Mutating a minibinder against a malonyl-[acyl-carrier protein] O-methyltransferase

Target, the Bacteroidales enzyme or a domain of it: MEKQQIAAGFARARKTYDREARVQHQAAAEMLRLLRDYASPDDLADGALLEVGCGTGIYSRLLQQAFHPQEMWLNDLCTEMQQSLNDLLSLPDVHFLPGDAETLPVPPRTRVITSCSTLQWFTSPRQFFVRCSEVLPPAGILAFSTFGPSNLQEIRALTGNGLSYFTPDELAAMFPPDLKLLHASEEIATLTFPTPADVLRHLKQTGVTGTEKRIWTRTRLQHFTDNYIRLFAQDDGKVPLTYHPIYIVTRKVEHSS

Starting binder, 63 residues: MDEQRVSDLMIDVVMTLRNMDVRVTKEILKEIRKEIKKRIREGYDDEDVVAEAVFEIIELINS

This is the structural model for those sequences.
């Protein structure tokens, strides 16, 4: 795709989808804002930051701009995500770490482990928290957002997804004693859209940059729309989409082992 | 087969599924790549490849 086409795509997307882009960027910005309450660039001047589940790099870019870590590791299970991170990976101390964060070793000297919208997919978040506790130095930070049981409940009804969602209290109960909870919060926000196609456009744009693409064929879109309306349409004919983000910040304490 | 096109489509499918809170495992990544290559061979355009791959993964998970 030529640079001019990419720039035109951004311009069209910005004008048409300010509301949808706002939700995604607000979630990453909120996670960053909370992380900055408990960590500073000085904490990372001689250490590393690991981002788990970096995707196309929306949170990654905010982290780099705010902290300028001595080393930055961008993890994702999907190796192709690397291609969306070229601006960051051109920097000498920013690295892509492909693989499953539940099994991969944490890079040496990691002072901050952070993740946005990823842990809901983990098989054992408890084991992941134990590993973070073992590798983080005193005052090290584990900060993440995930989703609670109500998140995208409309989509889940259509997909049959069996993810294990946890409340903030359930997540906090999983932390080993030397990870002290500093912050836990949750929100439930229900957005309303004129049609299910508008829901799909919203979801497409929260994780994709550079191009306008319809995600669905006419036939598949019709089936999705019919089922979504049948299950969820409100009296005014509009359809909902539910978000349930959870934000957590913990700190490694040196005297609890 | 154009590997850059396959890679771009992988990103689109994976991010669409993630935005739907659908689990994408190592095994699912293999299935996604398989579906993308199949639809490319069948002559689908990129939009239709993404849509078909997403629906096939949803059906696979539900089976």
């Amino acid at each position: 795709m030529e640079k001019q086409q990419i720039a035109a795509g951004f311009a069209r997307a910005r004008k048409t989808y300010d509301r949808e882009a706002r939700v995604q960027h607000q979630a990453a910005a909120e996670m960053l804002r909370l992380l900055r309450d408990y960590a500073s660039p000085d904490d990372l001047a001689d250490g590393a930051l690991l981002e788990v589940g970096c995707g196309t790099g929306i949170y990654s870019r905010l982290l780099q701009q705010a902290f300028h870590p001595q080393e930055m590791w961008l993890n994702d299970l999907c190796t192709e995500m690397q291609q969306s991170l070229n601006d960051l990976l051109s920097l000498p101390d920013v690295h892509f770490l492909p693989g499953d964060a539940e099994t991969l070793p944490v890079p040496p000297r990691t002072r901050v482990i952070t993740s946005c919208s990823t842990l809901q997919w983990f098989t054992s978040p408890r084991q992941f928290f134990v590993r973070c506790s073992e590798v983080l130095p005193p005052a090290g930070i584990l900060a993440f957002s995930t989703f609670g049981p109500s998140n995208l409940q409309e989509i889940r009804a259509l997909t049959g997804n069996g993810l294990s969602y946890f409340t903030p209290d359930e997540l906090a109960a999983m932390f080993p004693p030397d990870l002290k909870l500093l912050h836990a919060s949750e929100e439930i926000a229900t957005l309303t859209f004129p049609t299910p196609a508008d829901v799909l456009r919203h979801l497409k744009q929260t994780g994709v940059t550079g191009t306008e693409k319809r995600i669905w064929t006419r036939t598949r879109l019709q089936h999705f729309t019919d089922n979504y309306i049948r299950l969820f349409a409100q009296d005014d004919g509009k359809v909902p989409l539910t978000y349930h983000p959870i934000y957590i910040v913990t700190r490694k304490v040196e005297h609890s082992s | 087969m154009d590997e850059q096109r396959v890679s771009d489509l992988m990103i689109d499918v994976v991010m669409t599924l993630r935005n739907m809170d659908v689990r994408v495992t190592k095994e699912i990544l293999k299935e996604i790549r398989k579906e993308i290559k199949k639809r490319i061979r069948e002559g689908y355009d990129d939009e239709d490849v993404v849509a078909e791959a997403v629906f096939e993964i949803i059906e696979l998970i539900n089976s």

The binder's first two helices meet the target around Asp76 to Met81, and the loop between them reaches target Trp121 and Asn161. Helix 3 lies against target Trp216 and Arg220. All structures and effects here come from a structural model, so they are plausible predictions that no experiment has checked.

1. Changing methionine 15 to glutamate and glutamate 47 to aspartate is predicted to diminish binding sharply. In helix 1, Met15 rests against target Thr56, Met81 and Gly207, while Glu47 in helix 3 pairs with target Arg214. The variant has no reliable placement; burying a charge or shortening the salt-bridging side chain could be responsible.

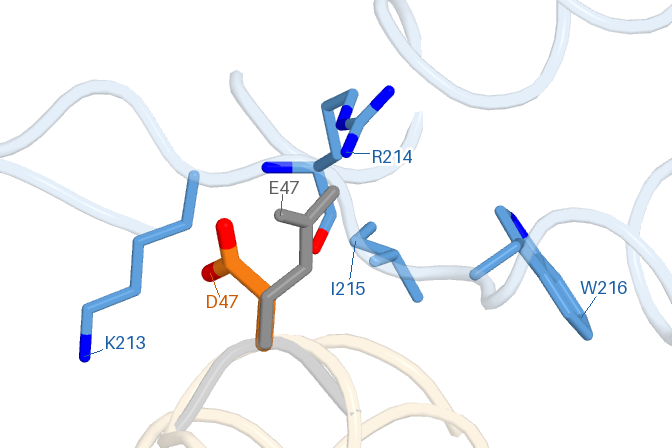
Glutamate 47 (gray) to aspartate (orange), overlaid on the earlier pose, with target Arg214 and Trp216 in blue. In every panel, a dashed line is a polar contact in that particular model; some don't hold up in repeat predictions, and the text doesn't count them.

2. Mutating isoleucine 11 to lysine is expected to reduce affinity greatly. Ile11, in helix 1, sits against target Glu80 and Met81, and the model cannot settle on a complex with lysine there. This spot probably needs a nonpolar side chain, despite the nearby acid.

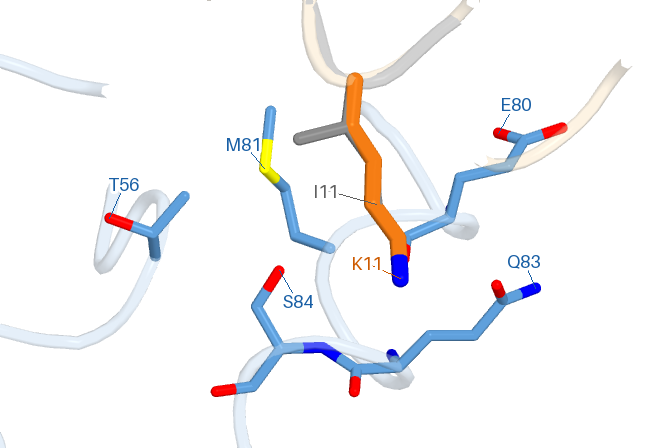
Isoleucine 11 to lysine on the earlier pose, near target Glu80 and Met81.

3. The variant with methionine 20 to glutamine and alanine 51 to glutamine is strongly disfavored by the calculation. Originally, Met20 touches target Ile155 and Leu203, and Ala51 touches target Trp216. The binder now sits differently, with Gln20 hydrogen-bonding to the target's Trp216 backbone and Gln51 against target Lys213 and Ile215. Polar amides may suit the original hydrophobic contacts poorly.

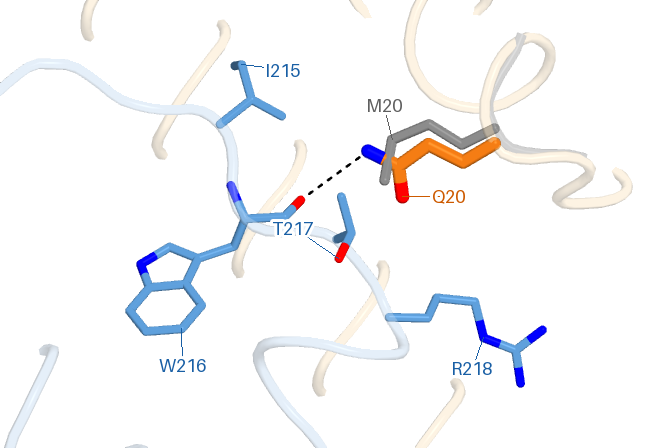
Methionine 20 to glutamine, with the old binder overlaid on the new pose, near target Trp216 and Thr217.

4. With asparagine 19 to aspartate and asparagine 62 to glutamine, predicted affinity is much lower. The asparagines, in helices 1 and 3, hydrogen-bond to the target backbone at Leu203 and Thr159, respectively. No dependable complex emerges, perhaps because aspartate cannot donate a hydrogen bond or because glutamine reaches too far.

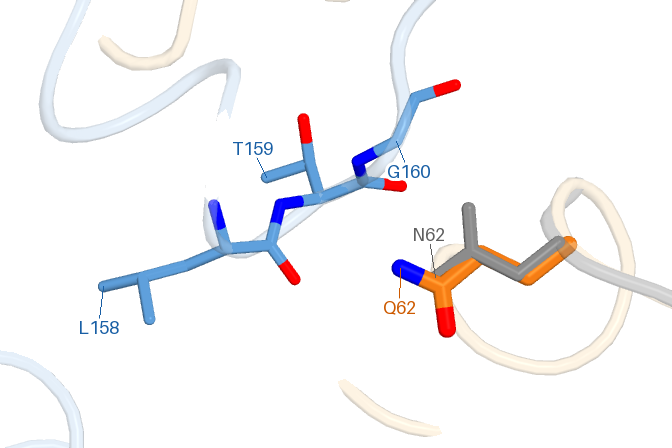
Asparagine 62 to glutamine on the earlier pose, beside target Thr159.

5. Changing aspartate 12 to glutamate and valine 49 to isoleucine is predicted to boost binding. Asp12 only grazes target Val208, whereas the longer Glu12 reaches from helix 1 to form a salt bridge with target Lys204. Position 49 has no lasting target contact either way, so the bridge is a plausible but unisolated cause. Both mutations are carried forward.

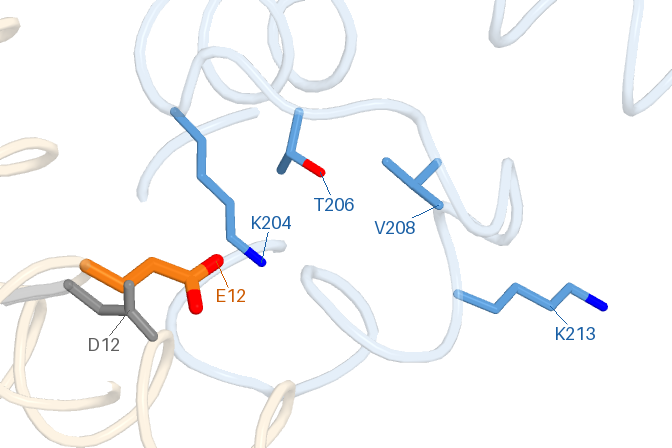
Aspartate 12 to glutamate, with target Lys204 and Val208.

6. The variant carrying tyrosine 44 to phenylalanine and aspartate 45 to alanine is expected to be a far weaker binder than the best design so far. In the binder's second loop, Tyr44 brushes target Arg218 and Asp45 pairs with target Arg214. The variant's placement is uncertain, possibly reflecting the loss of polar groups facing these arginines.

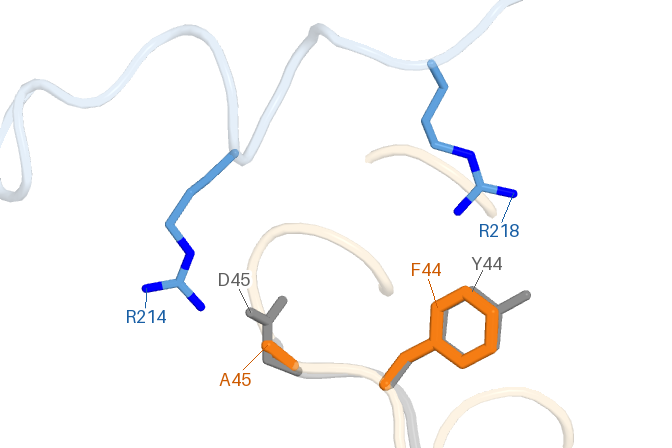
Tyrosine 44 to phenylalanine and aspartate 45 to alanine on the earlier pose, with target Arg214 and Arg218.

7. Mutating arginine 18 to lysine and arginine 23 to tyrosine is expected to reduce affinity severely. Both arginines lean on target Trp121. Arg18 also pairs with target Asp76, and Arg23 hydrogen-bonds to target Thr123 and the Trp121 backbone. The variant does not dock convincingly, suggesting that at least one flat, hydrogen-bonding guanidinium group matters.

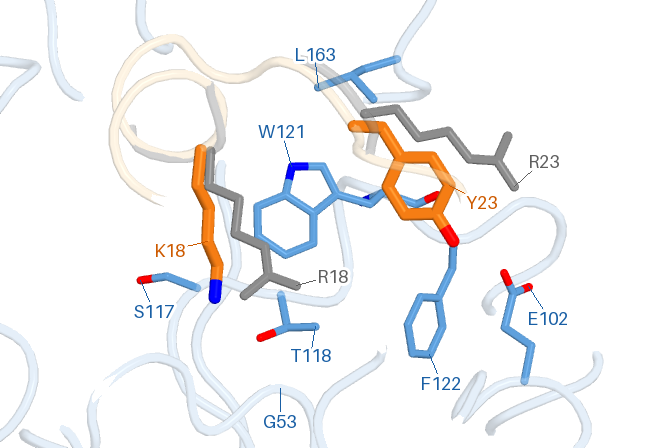
Arginine 18 to lysine and arginine 23 to tyrosine on the earlier pose, around target Trp121 and Leu163.

8. Changing lysine 26 to leucine is expected to enhance affinity. Both side chains reach from helix 2 to target Leu77, but leucine is probably the better partner for that hydrophobic surface. Elsewhere, binder Met15 and Thr16 gain contacts with target Gln205, while salt bridges to target Lys204 and Arg218 disappear. Leu26 is kept.

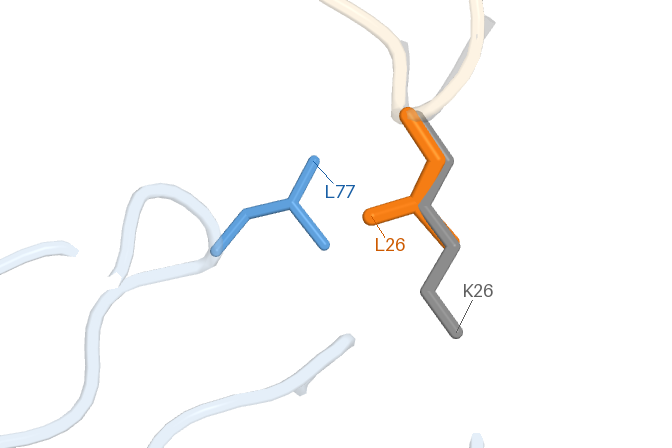
Lysine 26 to leucine, beside target Leu77.

9. Combining leucine 26 to isoleucine with phenylalanine 55 to serine is heavily disfavored by the calculation. Leu26 covers target Leu77, and Phe55 in helix 3 lies against target Trp216 and Arg220. With no trustworthy structure for the variant, the contacts cannot distinguish the effect of altered branching from that of serine.

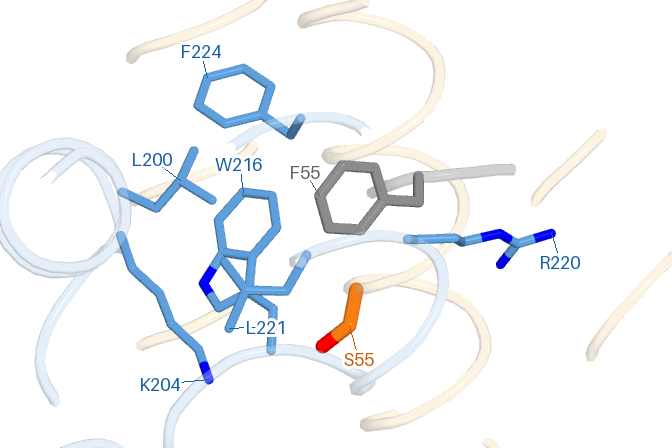
Phenylalanine 55 to serine on the earlier pose, near target Trp216 and Arg220.

10. With methionine 15 to lysine alone, predicted affinity is far lower. Met15 nestles among target Thr56, Met81 and Gln205, and the lysine variant finds no clear binding position. The side chains are similar in length, so burying a charge is the likely problem.

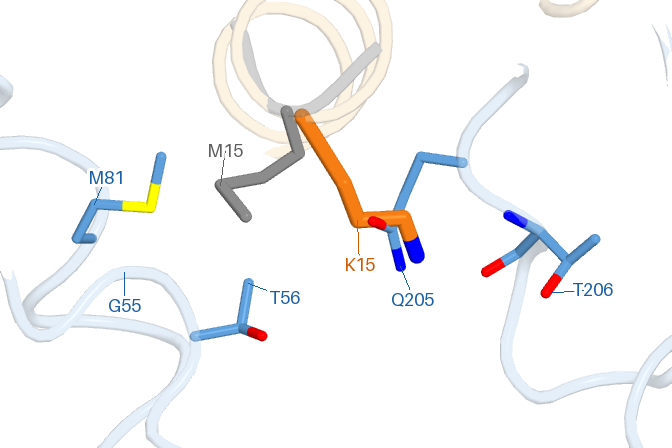
Methionine 15 to lysine on the earlier pose, among target Thr56, Met81 and Gln205.

11. Changing arginine 18 to asparagine and arginine 23 to isoleucine is predicted to diminish binding greatly. The model cannot place this variant reliably. These shorter, neutral residues presumably cannot replace the salt bridge to target Asp76 or the hydrogen bond to the target's Trp121 backbone.

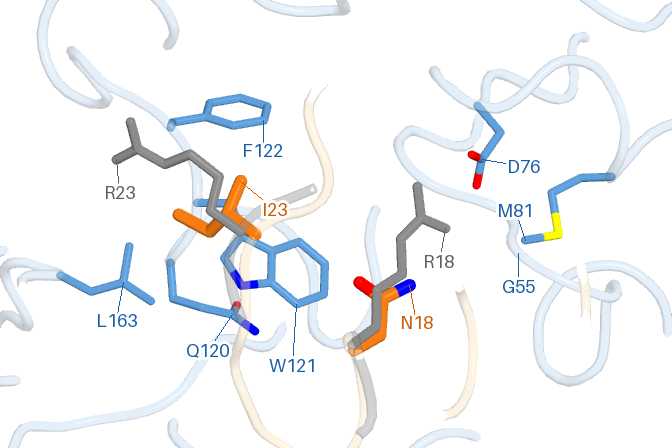
Arginine 18 to asparagine and arginine 23 to isoleucine on the earlier pose, with target Asp76 and Trp121.

12. The variant with glutamate 12 to phenylalanine and asparagine 19 to aspartate is expected to be a much weaker binder. The binder shifts, and position 12 leaves target Gln205 without finding a steady partner. Asp19 trades the backbone hydrogen bond at target Leu203 for bonds to target Gln24 and Lys204, but approaches target Glu20, which may repel it.

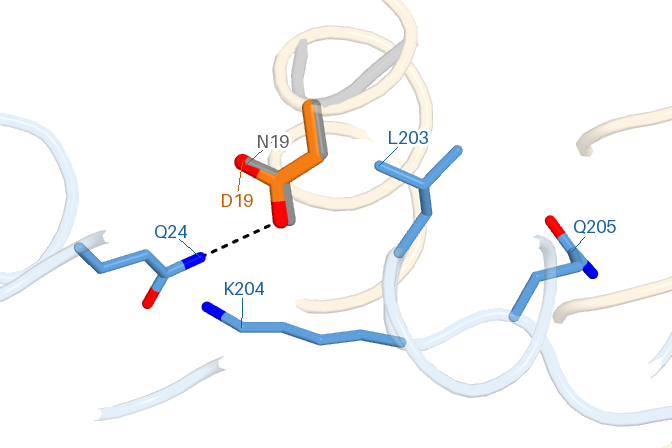
Asparagine 19 to aspartate, with target Gln24, Leu203 and Lys204.

13. Mutating aspartate 21 to glycine and valine 54 to isoleucine is favored by the calculation. Loop position 21 gives up hydrogen bonds to target Gln120, Trp121 and Tyr165 but keeps its backbone bond to target Asn161. Position 54 still only skims target Trp216. Binder Glu12 gains bonds to target Lys204 and Val208, perhaps because a more flexible loop lets helix 1 settle. Both mutations are retained.

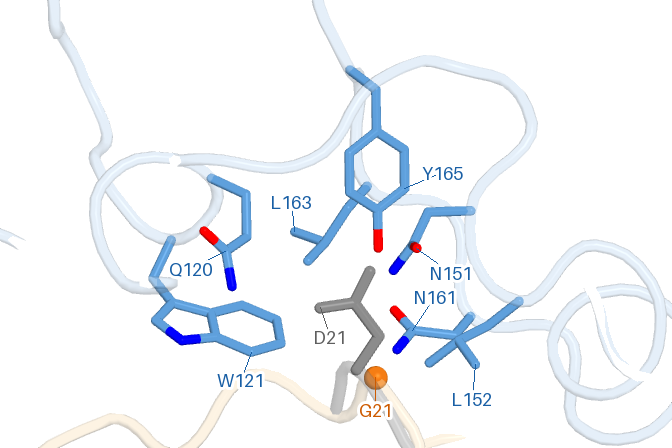
Aspartate 21 to glycine, with target Gln120, Trp121, Asn161 and Tyr165.

14. With phenylalanine 55 to alanine, predicted affinity is essentially unchanged. Alanine loses target Trp216 but still touches target Arg220, and new contacts, including a salt bridge from binder Glu59 to that arginine, may compensate. The best design so far keeps Phe55.

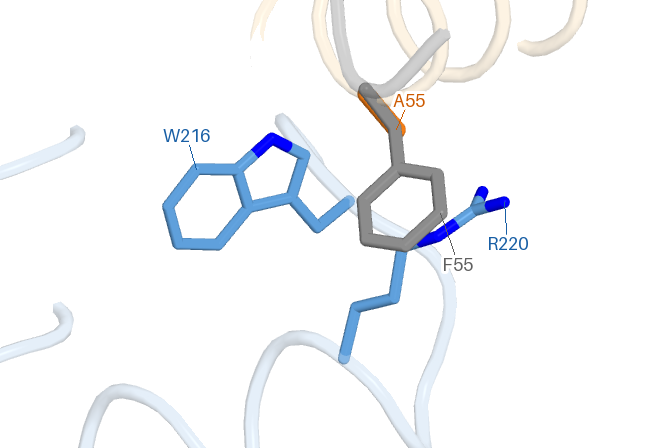
Phenylalanine 55 to alanine, with target Trp216 and Arg220.

15. Changing glycine 21 to leucine and valine 50 to glutamine is expected to reduce affinity. Leu21 contacts target Trp121, Leu152 and Arg156 in place of the backbone bond to target Asn161, while position 50 stays at the fringe near target Lys204. Binder Glu12 also loses hydrogen bonds to the target backbone, and these losses may outweigh the added packing.

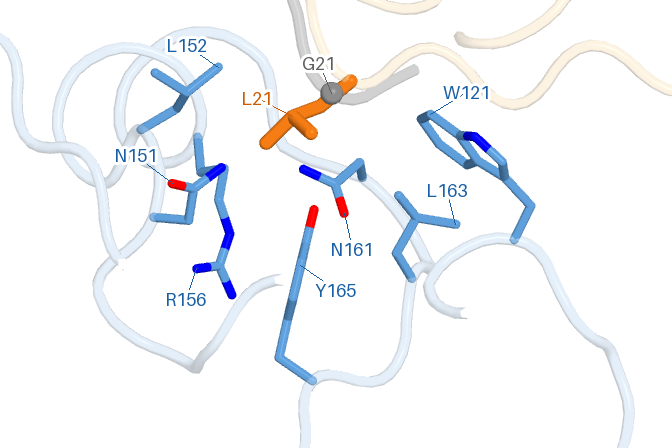
Glycine 21 to leucine, with target Trp121, Leu152, Arg156 and Asn161.

16. Together, methionine 15 to glutamine and arginine 33 to histidine are predicted to diminish binding steeply. No credible complex results. Glutamine would put a polar amide against target Met81, and histidine in helix 2 is probably too short and too weakly charged to preserve the salt bridge with target Glu80.

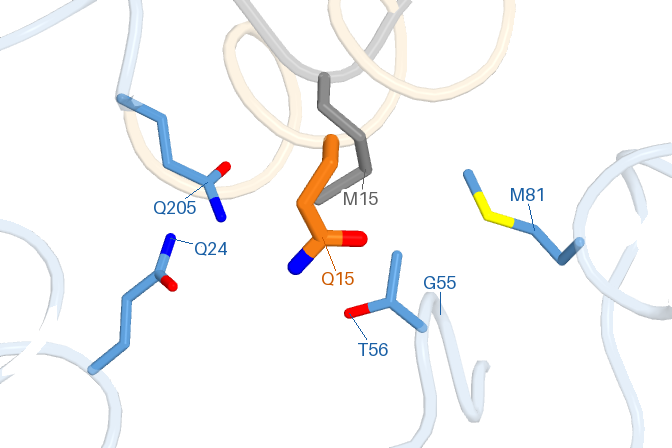
Methionine 15 to glutamine, with target Gly55, Thr56, Met81 and Gln205.

17. Mutating phenylalanine 55 to aspartate is neither favored nor disfavored by the calculation. Ring packing on target Trp216 and Arg220 gives way to hydrogen bonds with target Thr217 and a salt bridge to that arginine, apparently an even exchange. The mutation is not carried forward.

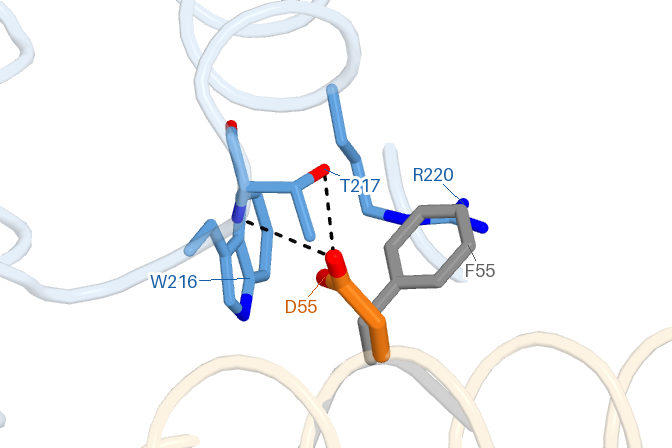
Phenylalanine 55 to aspartate, with target Trp216, Thr217 and Arg220.

The best design overall is variant 13, which carries Glu12, Gly21, Leu26, Ile49 and Ile54. Its interface is modelled with confidence, and its predicted affinity is much higher than the starting binder's.

Final sequence: MDEQRVSDLMIEVVMTLRNMGVRVTLEILKEIRKEIKKRIREGYDDEDIVAEAIFEIIELINS

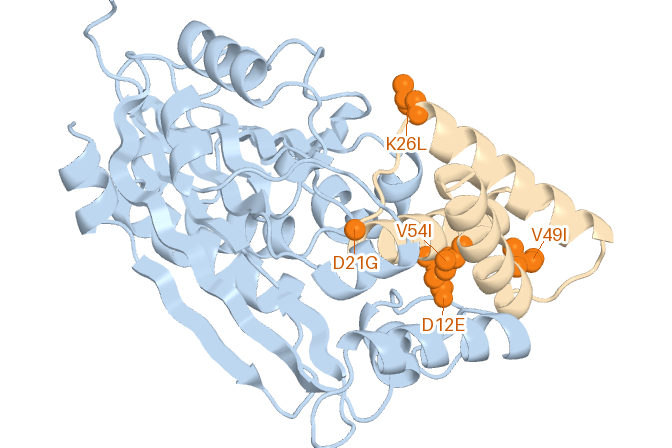
The final complex, with the target pale blue, the binder pale orange and the side chains that differ from the start as orange spheres.

For this target, the predictions favor nonpolar binder side chains around its Leu77 and Met81: isoleucine at 11, methionine at 15 and leucine at 26. Single mutations show lysine to be the poorer choice at all three.

The polar preferences rest on paired mutations and are less certain. They point to Glu12 reaching target Lys204, Arg18 and Arg23 engaging target Asp76 and Trp121, and Asn19 bonding to the target's Leu203 backbone. Glycine at 21 also belongs to a favored pair, and Met20, Arg33, Asp45 and Ala51 are prudent to keep.

Binder position 55 is more permissive, accepting phenylalanine, alanine or aspartate, which casts suspicion on isoleucine at 26 in variant 9 without isolating it. The calculations argue most clearly against lysine at 11 or 15, and more tentatively against other polar residues at 15, aspartate at 19 and replacing both arginines beside target Trp121.